# Shaping a minibinder for a Thermoprotei PLAT domain protein

The binder covers a surface of strands, adjoining loops and a little helix on a PLAT domain-containing protein from Thermoprotei. Tyrosines and aliphatic side chains lie there among charged groups and exposed backbone.

Target sequence: MVRMPQTMITEKLVGRSIYIELVDGEIVEGILDHVSNYELGVRRRDEALIIFRHAIRSVRVRENEVAGIVKDCCEDQHILDGSYAGYDVTVRFIGGKELSGKLLSVSRYEVAVASGGYAYVANKGSISYIKLIG

Starting binder, 74 residues: SDAERTRAATARKVRHFRLYVARHGEAAFADLTDEERRLIASVEAYMRQGGVPELSIKEFKLLRRFHKAWEAEQ

The predicted pose of the binder on its target:
Amino acid sequence: MVRMPQTMITEKLVGRSIYIELVDGEIVEGILDHVSNYELGVRRRDEALIIFRHAIRSVRVRENEVAGIVKDCCEDQHILDGSYAGYDVTVRFIGGKELSGKLLSVSRYEVAVASGGYAYVANKGSISYIKLIG
Amino acid sequence: SDAERTRAATARKVRHFRLYVARHGEAAFADLTDEERRLIASVEAYMRQGGVPELSIKEFKLLRRFHKAWEAEQ
Repeated sequence: MVRMPQTMITEKLVGRSIYIELVDGEIVEGILDHVSNYELGVRRRDEALIIFRHAIRSVRVRENEVAGIVKDCCEDQHILDGSYAGYDVTVRFIGGKELSGKLLSVSRYEVAVASGGYAYVANKGSISYIKLIG
Repeated sequence: SDAERTRAATARKVRHFRLYVARHGEAAFADLTDEERRLIASVEAYMRQGGVPELSIKEFKLLRRFHKAWEAEQ
């Protein structure tokens, strides 16, 4: 029997307004619309963000919204996968640098983006979030 | 800005979705799951109200499918 990851930020919070502080100090506010074992999907005006959990310092919710340990966290292992190949994206790296281009592929640990005649293979561990443009 | 780019891309996808539905009628929806049909109904509600669409990630992906289907027919 495979145990699911334990987390306090679960599918029960989908639809709620959330306030996220990233490890580099950036603040992301929006509506939580998707949760996976490794990512949070957040929408805000004109933007859909896939935020990697490793890039999150804290999530602020109302005190009564904190769930206890949840053994059955998330239906989805990942939000970001190969089905997004061909999308225009902006990759926001930890520290604030950005890379905009076309998503080429997604592996377990990497994201490849075509930009300026090059393919950039970025480590997910260096990424705060990905914005879906089109 | 990224927000402006996203807004423009969304507006284009909405236009192409409407054109695709106009051309194909109910056949445009033949291969959708029940969840996908609910997502489309939500998007259509936004479009009728004239508001700025705040697409979820799932809605974004689905609307893009229609946009690409329209482009493939041109």

The binder meets this surface with helix 1, helix 4 and the loop leading into helix 4. Each mutant is made from the best design so far, called the current lead, and compared with it. All structures and binding changes here are computed predictions, unconfirmed by measurement.

## Helix 4 and the target's tyrosines

Binder R64 rests against target Y87 and hydrogen-bonds to the backbone of target G86 and G134. Is R64F an upgrade over the starting design for binding?

Prediction: Yes, a large upgrade, and this mutant becomes the current lead. F64 lies against target Y84, A85, G86 and Y87, where a flat, nonpolar ring probably fits better than a flexible, charged chain. Helix 1 contacts shift too: binder T6 trades target D46 for I133, and binder A9 and K13 reach target G134.

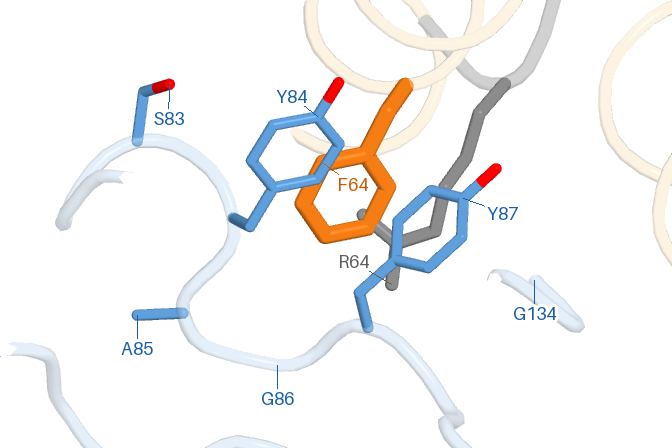
R64F beside target Y84 through Y87, with the old side chain gray, the new one orange and target residues blue. The close-ups each come from a single predicted structure, whose polar contacts are dashed; a bond that most other predictions lack is treated as absent in the text.

Binder F64 covers the target stretch from Y84 to Y87. What's the binding outcome of F64L?

Prediction: A large reduction. The mutant cannot be placed reliably on the target, so its contacts are unknown. Leucine is also hydrophobic, which suggests that the ring's size or shape matters.

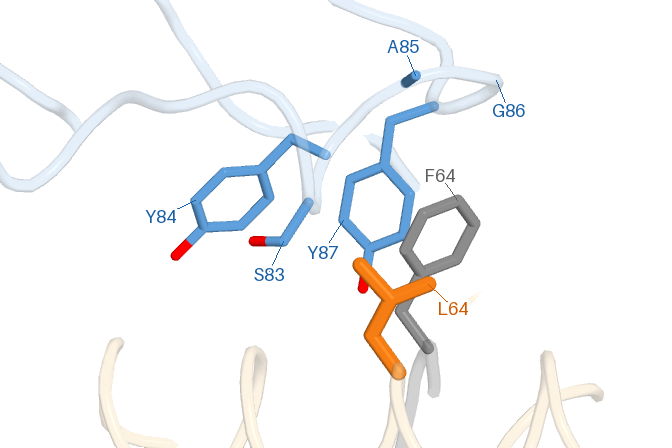
F64L with target Y84, A85, G86 and Y87.

F64M puts a flexible chain in place of the binder ring that spans those same target residues. Tighter or looser binding after this mutation?

Prediction: Much looser, so F64 stays. M64 touches only target Y87, while binder T6 and K13 lose their hold on target I133 and G134. Methionine apparently cannot supply the ring's broad face.

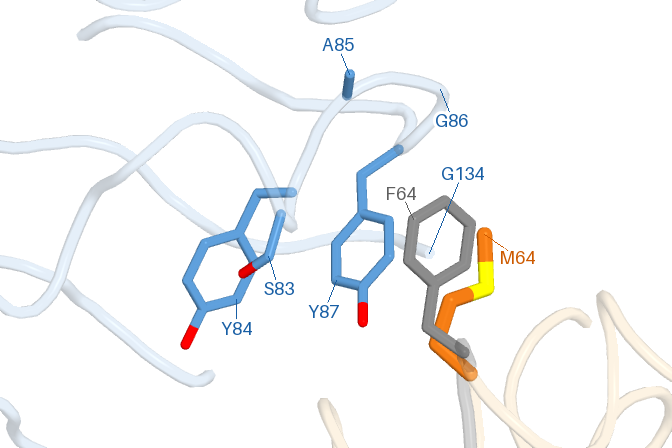
F64M with target Y84, Y87 and G134.

Binder K61 forms a salt bridge with target D81, hydrogen-bonds to target S83 and leans on target Y84. Is binding better after K61Y, or not?

Prediction: Not. It's far worse, and no dependable bound arrangement emerges. Tyrosine is bulky and has no positive charge to pair with D81, either of which could explain the loss.

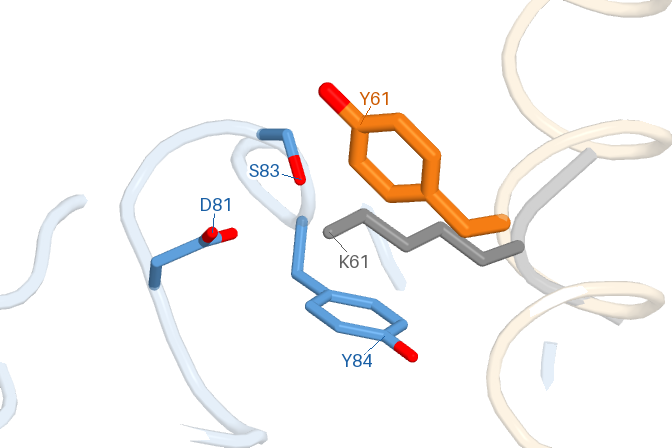
K61Y laid onto the earlier design's pose, with target D81, S83 and Y84.

In the current lead, binder F60 sits against target A48. Does F60I reduce the binder's affinity for the target?

Prediction: No, affinity seems to increase, and F60I joins R64F in the current lead. I60 contacts target Y87, as binder K13 now does, although binder K61 loses its hydrogen bond to target S83. The smaller, branched side chain may let the binder settle more snugly around Y87.

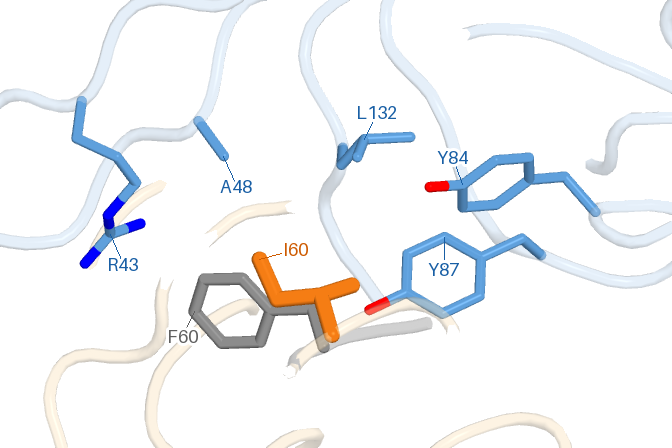
F60I with target A48, Y84, Y87 and L132.

## Helix 1 and the start of helix 4

Binder T6, in helix 1, touches target I133. Is T6S an upgrade over the current lead?

Prediction: No, it's a sideways move, and T6 stays. S6 still touches I133 and adds hydrogen bonds to the backbone of target D46 and I133. These may merely replace bonds to water, for little net gain.

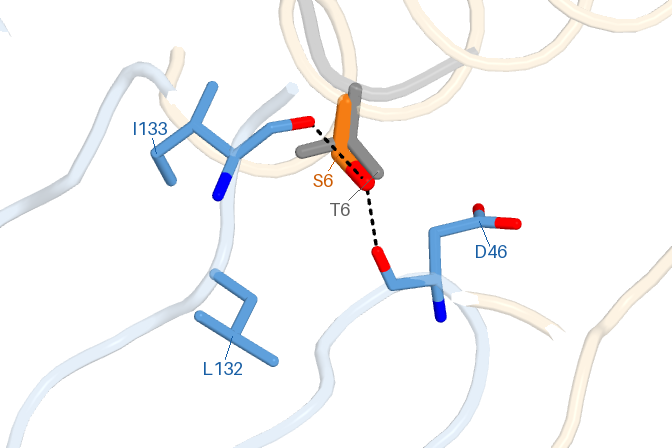
T6S with target D46, L132 and I133.

Binder K61, in helix 4, still pairs with target D81 and lies along target Y84. What's the binding outcome of K61V?

Prediction: A large reduction. The binder docks differently, with V61 against target Y87 and L132. Valine, like tyrosine, gives up the salt bridge, which suggests that lysine's charge and reach help position the helix.

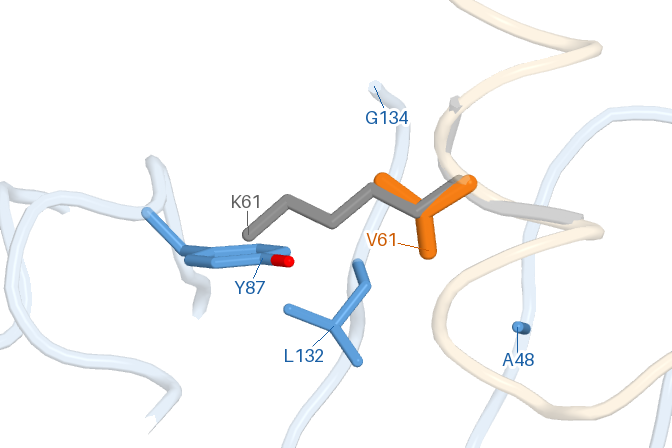
K61V with the old binder laid onto the new pose, near target A48, Y87 and L132.

Binder I57 nestles against target D33, G41 and A48, and its backbone hydrogen-bonds to D33. Tighter or looser binding after I57L?

Prediction: Neither, really, so I57 is kept. L57 preserves those interactions and also reaches target R43 and I50. The site seems to accept either aliphatic shape, and the extra contacts bring no predicted benefit.

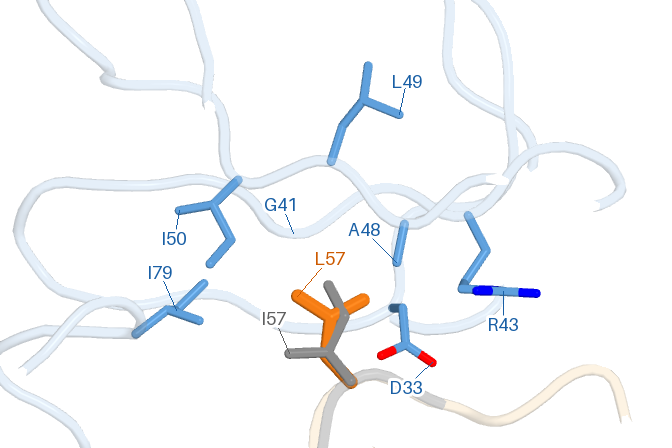
I57L with target D33, G41, R43, A48 and I50.

Binder A9, in helix 1, meets G134 at the end of the target chain. Is binding better after A9S, or not?

Prediction: Not better; essentially unchanged, and A9 remains. S9 makes the same contact, so the added hydroxyl appears to contribute little.

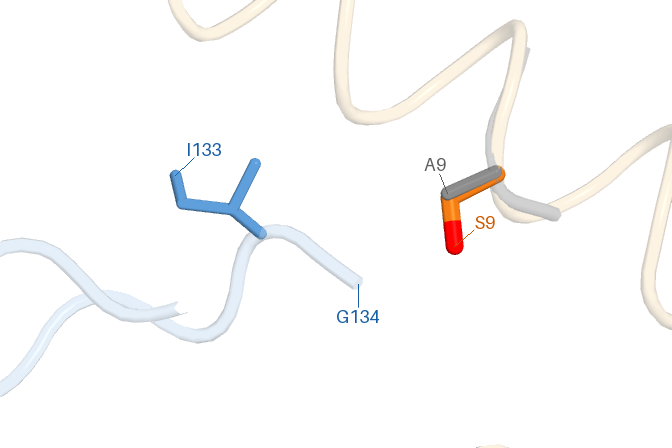
A9S with target I133 and G134.

Binder S56, in the loop before helix 4, only grazes target D33 and R43. Does S56K reduce the binder's affinity?

Prediction: Yes, affinity seems to decrease sharply. The mutant's position on the target is too uncertain to assign contacts. A long, positive side chain might crowd this junction or be repelled by target R43.

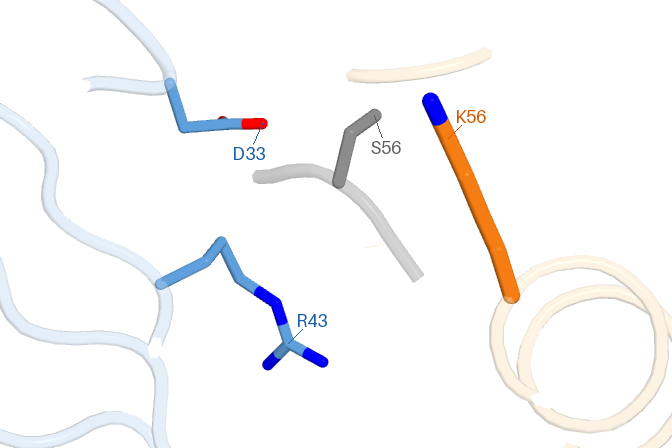
S56K with target D33 and R43.

Binder R7, in helix 1, lies against target D46 and forms a salt bridge with it. Is R7Q an upgrade over the current lead?

Prediction: No, it's a sideways move, and R7 is retained. Q7 hydrogen-bonds to D46, so a neutral polar partner seems to serve about as well as a charged one here.

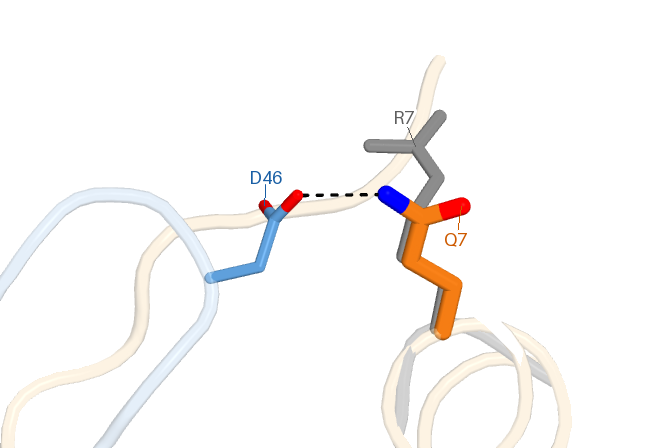
R7Q with target D46.

Back in the loop, binder S56 makes only glancing contact with target D33 and R43. What's the binding outcome of S56Y?

Prediction: A large reduction, with no trustworthy placement of the binder. Since neutral tyrosine and charged lysine both fare badly, charge alone is an unlikely explanation. Space may be tight, or serine may support the turn into helix 4.

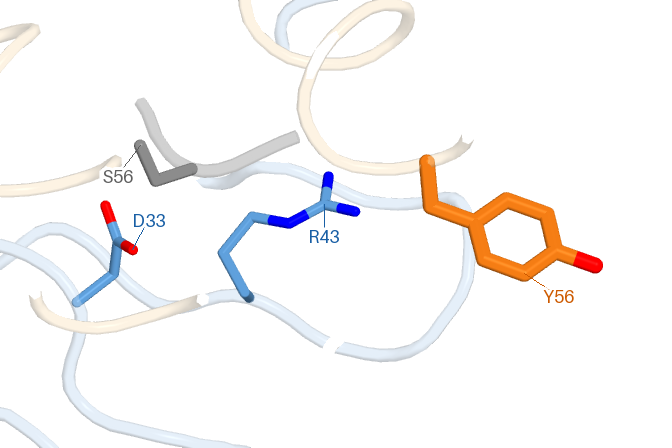
S56Y with target D33 and R43.

## The rim of the interface and beyond

Binder K58, in helix 4, rests on target H34. Tighter or looser binding after K58H?

Prediction: Looser, so K58 stays. H58 also rests on H34, and the contacts do not explain the difference.

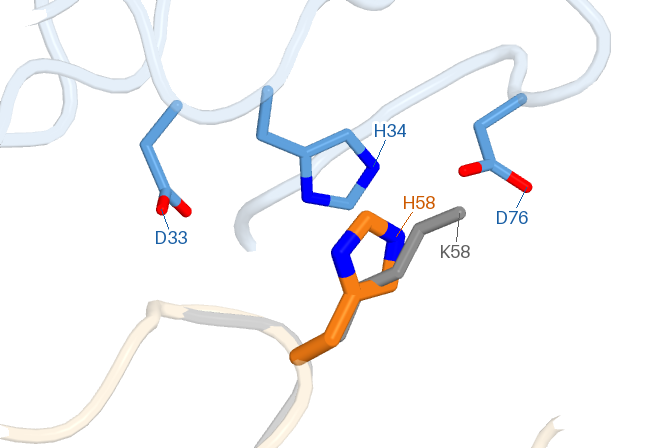
K58H with target D33, H34 and D76.

Farther along helix 4, binder K68 hydrogen-bonds to the backbone of target S83. Is binding better after K68Y, or not?

Prediction: Not. It's much worse. Y68 bonds instead to the backbone of target G86 and presses against target G86 and Y87, while binder K61 regains its bond to target S83. The new ring may intrude on the patch that binder F64 occupies, though the contacts alone do not settle the cause.

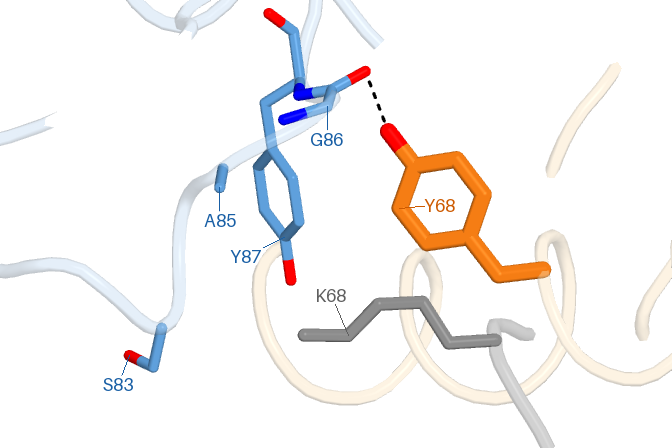
K68Y with target S83, A85, G86 and Y87.

Binder E4, in helix 1, has no consistent contact with the target. Does E4A reduce the binder's affinity?

Prediction: No, affinity seems steady, and the current lead keeps E4. Alanine makes no lasting contact either, as fits a position with little part in the interface.

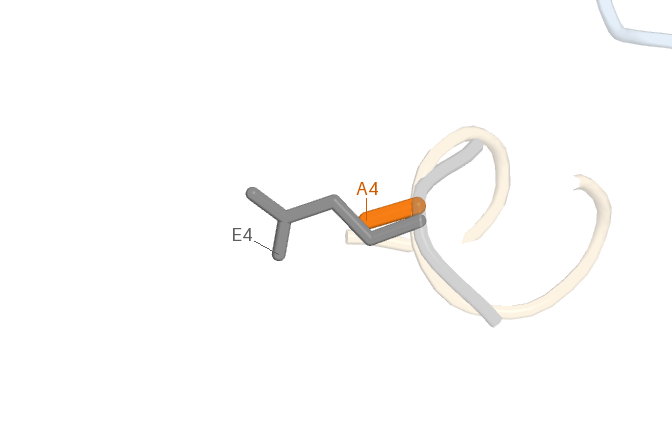
E4A, with no target residue close enough to be drawn.

Binder K13, in helix 1, touches target Y87 and hydrogen-bonds to the backbone of target G134. Is K13R an upgrade over the current lead?

Prediction: No, it's a sideways move, and K13 stays. R13 keeps the hydrogen bond and leans on G134 in place of Y87. Either long, basic side chain seems able to do the job.

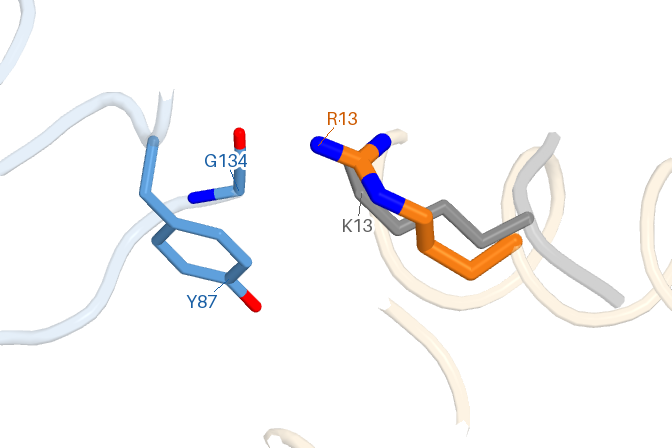
K13R with target Y87 and G134.

Binder Y46 sits in helix 3, without any regular contact with the target. What's the binding outcome of Y46K?

Prediction: An improvement, and the mutation enters the current lead. K46 has no persistent target partner either, so direct contacts do not explain the gain. An effect on the binder's own structure or overall charge is possible.

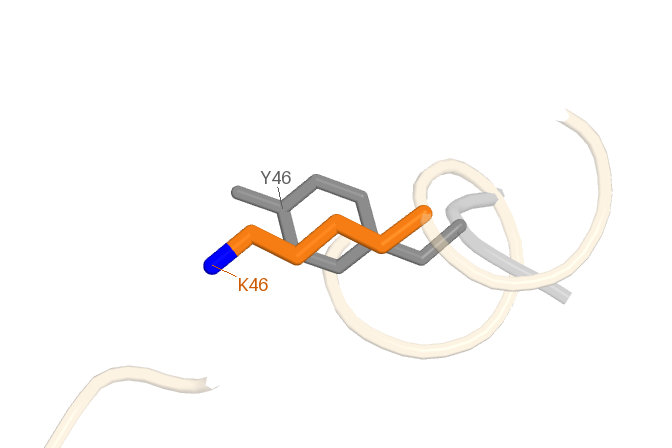
Y46K, with no target residue near enough to be shown.

## The interface as a whole

The best design of the series carries R64F, F60I and Y46K. It is predicted to bind far better than the starting design, and its interface is modelled with confidence.

Final sequence: SDAERTRAATARKVRHFRLYVARHGEAAFADLTDEERRLIASVEAKMRQGGVPELSIKEIKLLFRFHKAWEAEQ

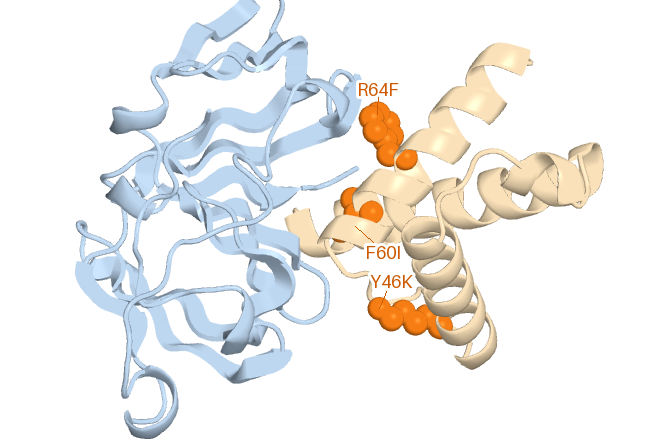
The whole final complex, with the target pale blue, the binder pale orange and the side chains that differ from the start as orange spheres.

What does this target want from a binder? The predictions favor a helix 4 that lays an aromatic ring at position 64 across target Y84 to Y87, with isoleucine in preference to phenylalanine at 60. They also favor lysines around that nonpolar centre: binder K61 paired with target D81, binder K68 reaching the backbone of target S83, and binder K58 against target H34. A small serine suits binder position 56, and either isoleucine or leucine serves at 57.

Helix 1 appears tolerant of the mostly mild mutations tried at positions 4, 6, 7, 9 and 13. Away from the interface, lysine is favored over tyrosine at binder position 46, for reasons that remain unclear. The predictions argue against leucine or methionine at 64, large side chains at 56, giving up the lysine at 61, tyrosine at 68 and, less strongly, histidine at 58.